# Mutating an antibody Fv against the clock protein KaiB

The target is circadian clock protein KaiB from an unclassified Mesorhizobium: MSHNNLSVLRATLRLYIAGDTPAARRALESRLKIQEFAGGIEIETVDILVHPEEAEKAGILATPTLSDESATPPRRLVGDISNIDQVLDYFGYYKKDGGHDHS

The starting binder is an antibody Fv: VH: EVQLVESGGGLMRPGGSLKLSCAASGFNISDYSMSWVRQTPEKRLEWVAYISSFTDKTYYADTEKGRFTISRDNAKNTLYLQLSSLKIEDTAMYYCVRLWDDYEPKIYWGQGTSVTVSS VL: DIKMTQSPSSMYASLGERVTFTCKASQDIENDLSWFQQRPGKSPKTLIYRADNLDDGVPSRFSGSGSGQDYSLTISSLEYEDMGVYFCLQDYTIPLTFGGGTKLELK

Modelled complex:
């Protein structure tokens, strides 16, 4: 992605949640670990109860969903994203140096 | 002992307003996500609203969105549901329900208060 | 919205019989499922939380099982006091949704 698009910030991945439930909280905790382990990944969180139009445009039918909307077709993981190694492998990211395998 | 006691129900005409109360004891209401759930005359259970212990955000079922308001007064340890623009289909037993905190996903039901809407 | 489908809608069983109710979610709900009992004329009472954890004071003849989309409630030996309606609830995502209930009657 070009850095010359200074007026537009783009998230690497999107995490779709629905409200403030224990499952949404678990997904948000996993988001933090994914960002920490991969370094430099930005995960934008979209609450579909606040932004239903975003879910409709993306065709999100279930939450939580972690999605790479820049892929064609979009690549998505639905439900439990707590296995950080599987998530990073699915999206093609490497763990940053200094961490040990936490799978 | 955990106790939830609802009050404020009654017989109403369509278009009316009513405020339900739920007095909690045995725990601090601010520590739990709290909810209203209603049971229709057909005995179907329907979630109405909840207020989060994590963020204080409020969430509503689509069918009553914009007509009902959930709130709480932590000093009085009391949960409220303001019902507005009442419809006949709002007729139900309204239950105060304790949902969850971080470590205790046990759901606890109150005794209920009856709301009847008829013309 | 997650649809919760309970089966059967009603059943008759004899004292001492083993009975099982099922609840199917339209998607994986990661064990965020509770079971409630509503005796005639009473408010619902929690039996099971997080799919398989017995609530305090609930008789040990009750047990929950399942994962993913498929969950079950079992009464190992039916007692007279177990008559009533049994509901499941998913609290995995908003809107919170209930099953339609299973009415249990004694023969």
């Amino acid at each position: 992605m070009s850095h010359n698009n200074l007026s537009v910030l783009r998230a690497t991945l999107r995490l779709y949640i629905a409200g403030d439930t224990p499952a949404a909280r678990r997904a948000l905790e996993s988001r933090l670990k994914i960002q920490e382990f991969a370094g430099g990944i930005e995960i934008e969180t979209v609450d579909i109860l606040v932004h239903p139009e975003e879910a409709e445009k993306a065709g999100i039918l279930a939450t939580p969903t972690l999605s790479d909307e820049s892929a064609t077709p979009p690549r998505r993981l639905v439900g439990d994203i707590s296995n950080i190694d599987q998530v990073l492998d699915y999206f093609g990211y490497y763990k940053k140096d200094g961490g040990h395998d936490h799978s | 002992e955990v106790q939830l006691v609802e009050s404020g129900g009654g017989l109403m005409r369509p278009g009316g307003s009513l405020k339900l109360s739920c007095a909690a004891s045995g725990f601090n209401i601010s520590d739990y996500s709290m909810s209203w759930v209603r049971q229709t005359p057909e005995k179907r259970l329907e979630w109405v609203a909840y207020i989060s212990s994590f963020t204080d955000k409020t969430y509503y079922a689509d069918t009553e969105k914009g007509r009902f308001t959930i709130s709480r007064d932590n000093a009085k340890n009391t949960l409220y549901l303001q019902l507005s623009s009442l419809k006949i289909e709002d007729t139900a037993m309204y239950y105060c329900v304790r949902l969850w905190d971080d470590y205790e996903p046990k759901i606890y039901w109150g005794q209920g208060t009856s709301v009847t809407v008829s013309s | 919205d997650i649809k919760m489908t309970q089966s059967p809608s009603s059943m008759y069983a004899s004292l001492g019989e083993r009975v099982t109710f099922t609840c199917k979610a339209s998607q994986d709900i990661e064990n965020d499922l509770s079971w409630f009992q509503q005796r005639p004329g009473k408010s619902p009472k929690t039996l099971i939380y997080r799919a398989d954890n017995l609530d305090d004071g609930v008789p040990s003849r009750f047990s929950g099982s399942g994962s993913g989309q498929d969950y079950s409630l079992t009464i190992s030996s039916l007692e007279y006091e177990d008559m009533g309606v049994y509901f499941c609830l998913q609290d995995y995502t908003i809107p919170l949704t209930f099953g339609g209930g299973t009415k249990l009657e004694l023969k």

The site centres on the target's Gly19–Thr21 loop and the helix that follows, which carries Pro22, Arg25 and Arg26. Leu49, Pro64 and Asp80 flank it. Numbering is sequential along each chain, so antibody positions may differ from standard schemes.

Every structure and outcome here is computed, and none has been measured. Each round mutates the parent, the best design so far.

## Round 1: light-chain Asp32Glu

With Asp32Glu in place, the binder is predicted to underperform the parent. Asp32, in CDR-L1, forms a salt bridge with the target's Arg26, whereas the variant has no reliable pose. Glutamate keeps the charge but adds a methylene, so reach probably matters here.

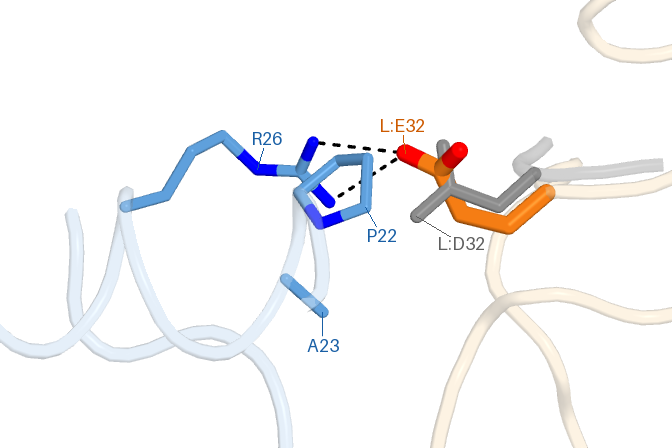
Light-chain Asp32Glu, with the old side chain in gray, the new one in orange and target Pro22, Ala23 and Arg26 in blue. The close-ups each come from a single predicted structure, whose polar contacts are dashed; only those that persist from model to model count as bonds in the text.

## Round 2: heavy-chain Asp102Gly

The binder bearing Asp102Gly is expected to engage the target far less tightly than the parent. This CDR-H3 aspartate pairs with target Arg25. The variant cannot be placed confidently, but glycine removes the charge and may also loosen the loop.

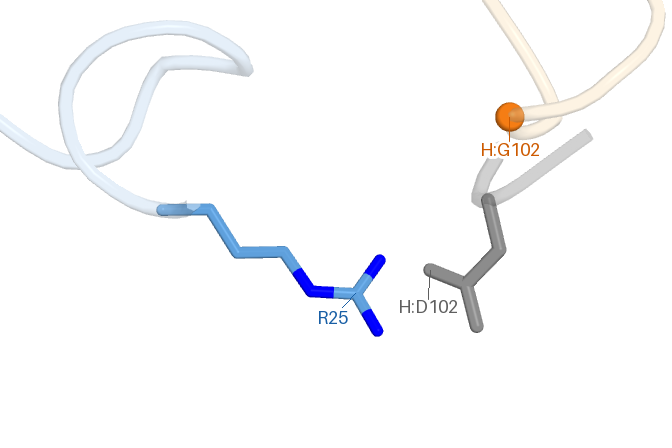
Heavy-chain Asp102Gly laid onto the parent's pose, with target Arg25.

## Round 3: heavy-chain Tyr50Arg/light-chain Glu30Asn

Against the parent, this pair computes as strongly negative for binding. Tyr50, in CDR-H2, grazes target Asp20 and Thr21. Glu30, in CDR-L1, bridges to Arg26 and hydrogen-bonds to the backbone of Asp80, despite their like charges. Without a dependable pose or separate tests, neither the bulky new cation nor the lost acid can be singled out.

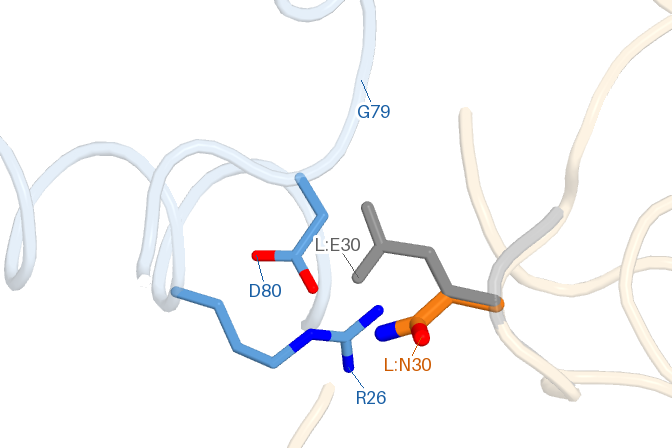
Light-chain Glu30Asn laid onto the parent's pose, with target Arg26, Gly79 and Asp80.

## Round 4: light-chain Tyr92Trp

Given Tyr92Trp, the variant is expected to fall far short of the parent. Tyr92, in CDR-L3, rests against target Ala23 and Pro64 while its backbone hydrogen-bonds to Thr21. The new pose is uncertain, but an indole may be too broad for that space.

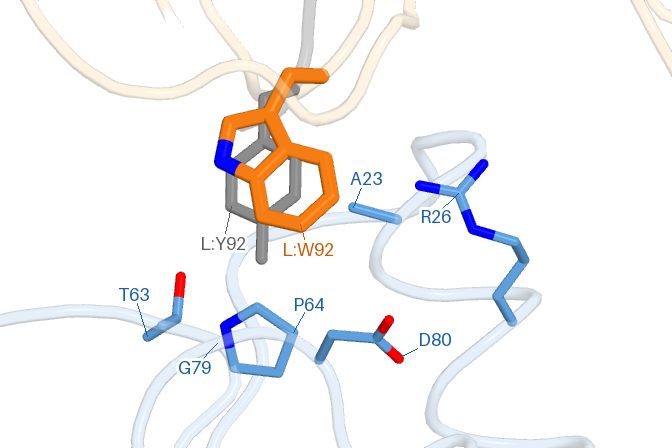
Light-chain Tyr92Trp with target Ala23, Arg26, Thr63, Pro64, Gly79 and Asp80.

## Round 5: heavy-chain Trp100Thr

Trp100Thr is predicted to compromise binding. The CDR-H3 tryptophan covers target Thr21 and Pro22, and the variant finds no convincing pose. Proline stacks well against aromatic rings, and a small threonine presumably cannot replace that surface.

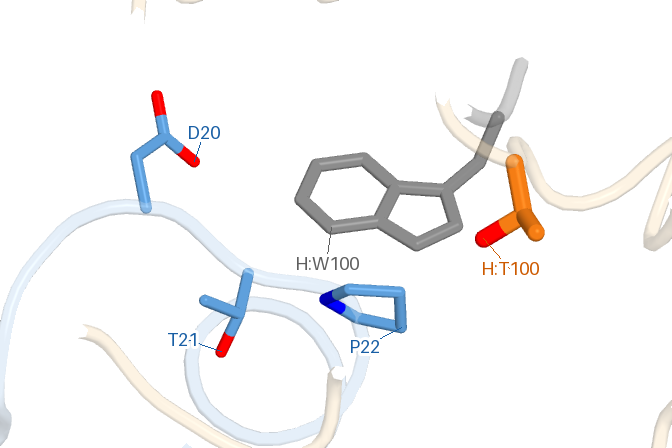
Heavy-chain Trp100Thr with target Asp20, Thr21 and Pro22.

## Round 6: light-chain Leu96Phe

Leu96Phe improves predicted affinity and becomes part of the parent. Leu96, in CDR-L3, has no consistent target contact, while phenylalanine reaches Thr21, plausibly filling a gap. Elsewhere, heavy-chain Tyr59 gains a hydrogen bond to the backbone of target Asp20, and light-chain Tyr92 loses its bond to Thr21.

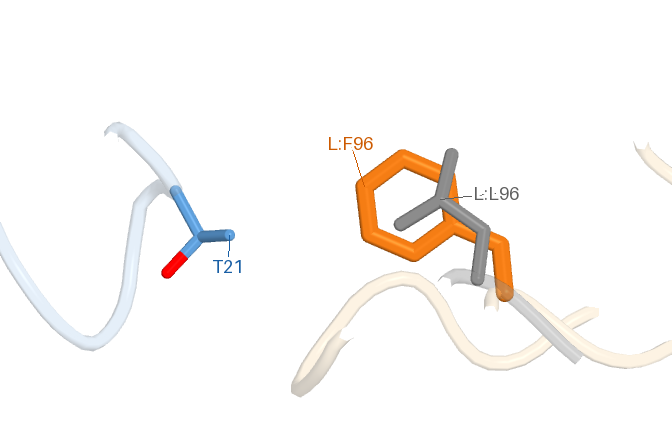
Light-chain Leu96Phe with target Thr21.

## Round 7: light-chain Glu30Tyr

With Glu30Tyr in place, the binder roughly matches the parent in predicted binding and is not kept. Tyrosine gives up the contacts with target Arg26 and Asp80 and lies against Gly79. New hydrogen bonds join heavy-chain Ser33 to Arg25 and light-chain Tyr92 to the Thr63 backbone. These gains, with relief of the repulsion from Asp80, may offset the lost salt bridge.

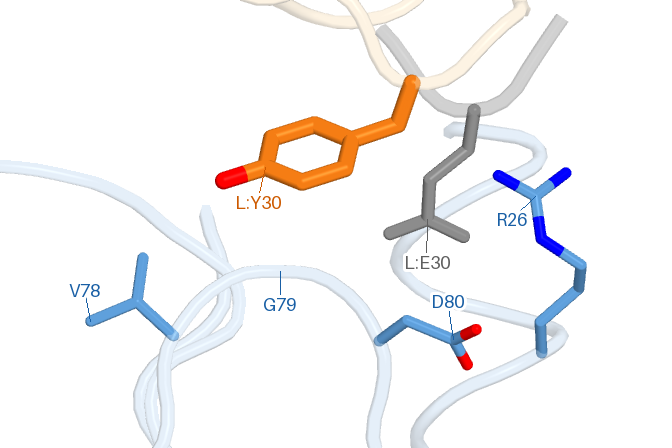
Light-chain Glu30Tyr with target Arg26, Val78, Gly79 and Asp80.

## Round 8: light-chain Asp32Ser

The binder bearing Asp32Ser is predicted to hold the target far less tightly than the parent. Serine cannot form the salt bridge to target Arg26, and no trustworthy pose emerges. Glutamate cost less on the earlier parent, which suggests that charge matters here as well as length.

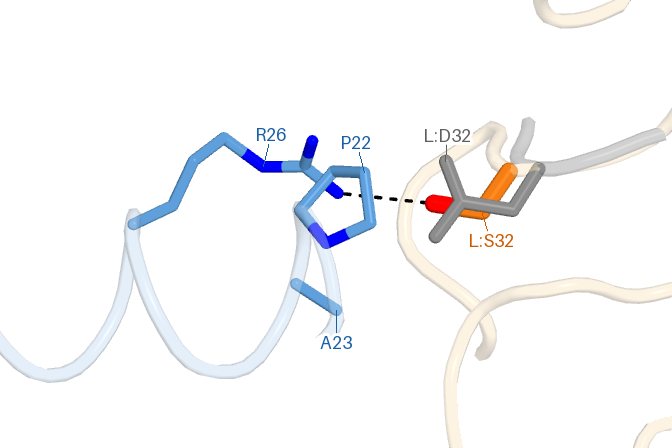
Light-chain Asp32Ser with target Pro22, Ala23 and Arg26.

## Round 9: heavy-chain Lys57Ser

Lys57Ser computes as positive for binding and is carried forward. Neither residue at this CDR-H2 position touches the target steadily, and heavy-chain Thr55 loses its hydrogen bond to target Asp20. The contacts do not explain the gain.

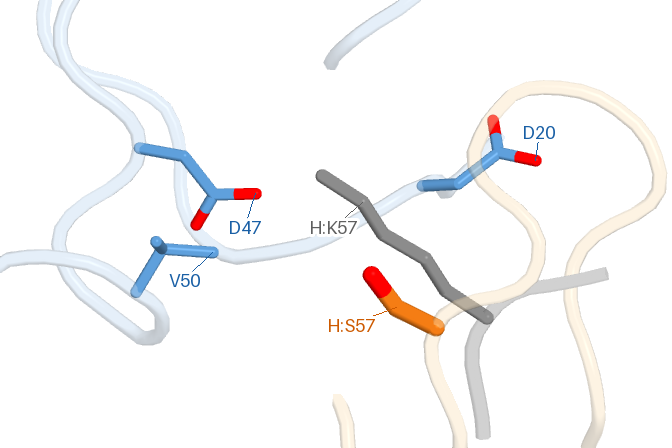
Heavy-chain Lys57Ser with target Asp20, Asp47 and Val50.

## Round 10: heavy-chain Ser52Arg

Given Ser52Arg, the variant is expected to bind far more weakly than the parent. Ser52, in CDR-H2, hydrogen-bonds to target Asp20. Arginine might seem a natural partner for that acid, but the variant has no well-defined pose, and so long a side chain probably crowds the loop.

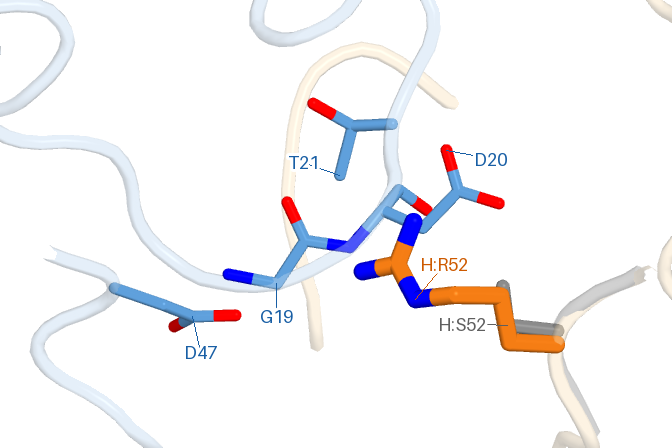
Heavy-chain Ser52Arg laid onto the parent's pose, with target Gly19, Asp20, Thr21 and Asp47.

## Round 11: heavy-chain Pro105Asp/light-chain Ile94Leu

Together, these mutations are predicted to impair binding. Position 105, in CDR-H3, makes no lasting target contact before or after. In CDR-L3, Leu94 keeps isoleucine's contact with target Thr21 and adds Leu49. That added packing does not account for the loss, and either mutation could be responsible.

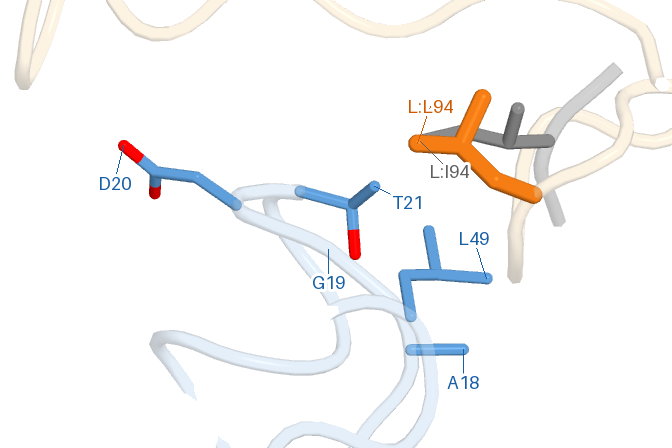
Light-chain Ile94Leu with target Ala18, Gly19, Asp20, Thr21 and Leu49.

## Round 12: heavy-chain Phe54Tyr/light-chain Asp32Leu

This pair sharply weakens predicted affinity. Phe54, in CDR-H2, only brushes target Asp20 and Arg25 in this parent, while Asp32 holds Arg26. The variant's pose is unresolved. The earlier results at position 32 make leucine the likelier cause, though the new tyrosine hydroxyl may contribute.

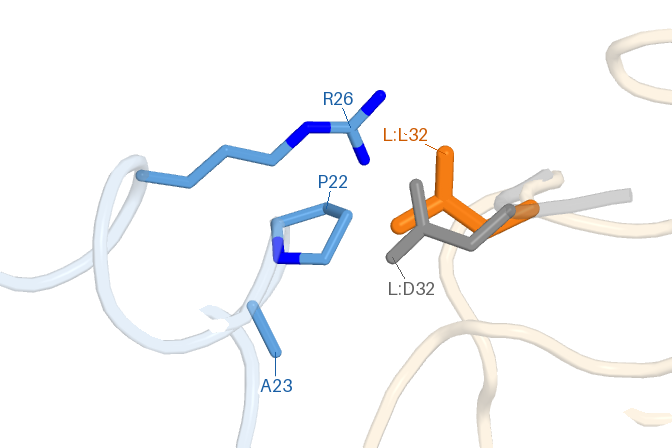
Light-chain Asp32Leu with target Pro22, Ala23 and Arg26.

## Round 13: heavy-chain Tyr59Phe/light-chain Asn31Lys

With both mutations in place, the binder is predicted to outperform the parent and replaces it. Phe59, in CDR-H2, keeps tyrosine's contact with target Leu49 but leaves Gly19. Position 31, in CDR-L1, has no steady target contact either way.

Nearby heavy-chain contacts shift: Ser53 replaces Ser52 in hydrogen-bonding to target Asp20, Ser33 settles against that acid, and Phe54 reaches Ile17. This reseating may underlie the gain, but neither mutation is tested alone.

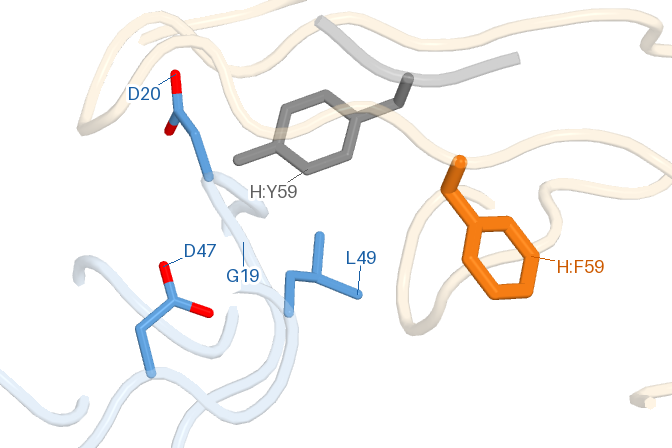
Heavy-chain Tyr59Phe with target Gly19, Asp20, Asp47 and Leu49.

## Round 14: heavy-chain Pro105Asp

The binder bearing Pro105Asp is expected to engage the target about as tightly as the parent, which stays. Asp105 now touches target Pro22 and bridges to Arg25, and heavy-chain Tyr50 adds contacts with Gly19 and Asp20. However, heavy-chain Ser33 loses its packing against Asp20, and Phe54 leaves Ile17 and Arg25, so the changes seem to cancel. This points toward Ile94Leu as the cost in round 11, although the parents differ.

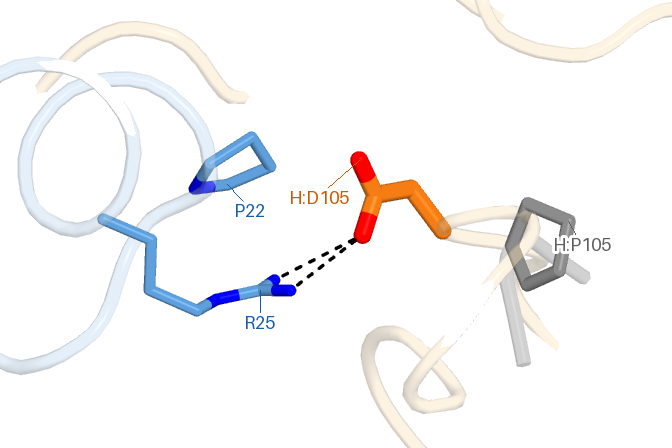
Heavy-chain Pro105Asp with target Pro22 and Arg25.

## Round 15: heavy-chain Tyr50Phe

Tyr50Phe computes as negative for binding and is dropped. In this parent, Tyr50 hydrogen-bonds to the backbone of target Asp20 and contacts Leu49, whereas phenylalanine only leans on Asp20. Heavy-chain Ser52 takes back the Asp20 bond from Ser53, Ser33 shifts toward Arg25, and Phe54 loses Ile17. The hydroxyl appears to help hold CDR-H2 in position.

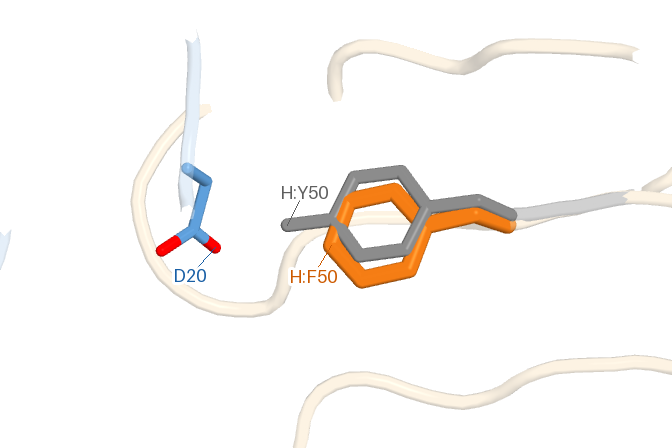
Heavy-chain Tyr50Phe, with the parent laid onto the variant's pose and target Asp20 drawn.

## The final design

The best design comes from round 13 and carries heavy-chain Lys57Ser/Tyr59Phe and light-chain Asn31Lys/Leu96Phe: VH: EVQLVESGGGLMRPGGSLKLSCAASGFNISDYSMSWVRQTPEKRLEWVAYISSFTDSTFYADTEKGRFTISRDNAKNTLYLQLSSLKIEDTAMYYCVRLWDDYEPKIYWGQGTSVTVSS VL: DIKMTQSPSSMYASLGERVTFTCKASQDIEKDLSWFQQRPGKSPKTLIYRADNLDDGVPSRFSGSGSGQDYSLTISSLEYEDMGVYFCLQDYTIPFTFGGGTKLELK

It is predicted to bind far better than the starting Fv, and its modelled interface is moderately confident.

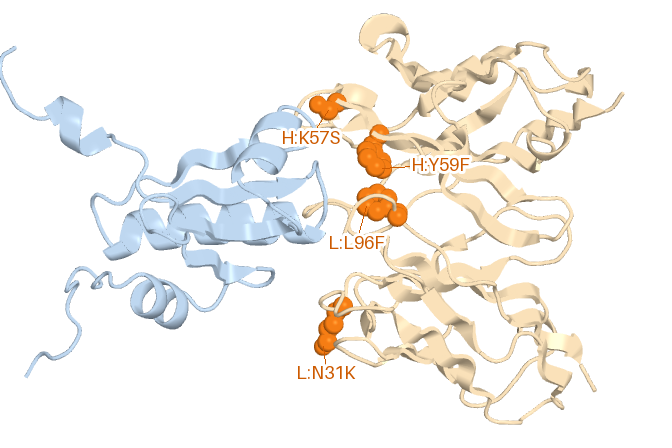
The final complex, with the target in pale blue, the binder in pale orange and the mutated side chains as orange spheres.

## What this target wants

The predictions favor acids facing the target's helix arginines, above all a short aspartate at light-chain 32 for Arg26. Heavy-chain Asp102 is worth keeping, although its Arg25 bridge is absent from the final model. Light-chain 30 accepts tyrosine as well as glutamate.

Around target Thr21, Pro22 and Ala23, they favor fitted aromatics: heavy-chain Trp100 and light-chain Phe96 and Tyr92. Target Asp20 suits neutral hydrogen bonds from heavy-chain Tyr50, Ser33 and Ser53. Beside it, heavy-chain Phe54 covers Ile17 and Leu28, while Ser57 and Phe59 meet Leu49 in the final model.

The models argue against lengthening or neutralizing light-chain Asp32, enlarging light-chain Tyr92, shrinking heavy-chain Trp100, removing the heavy-chain Tyr50 hydroxyl, or putting arginine at heavy-chain 52. An added salt bridge may bring no predicted gain when packing is lost elsewhere.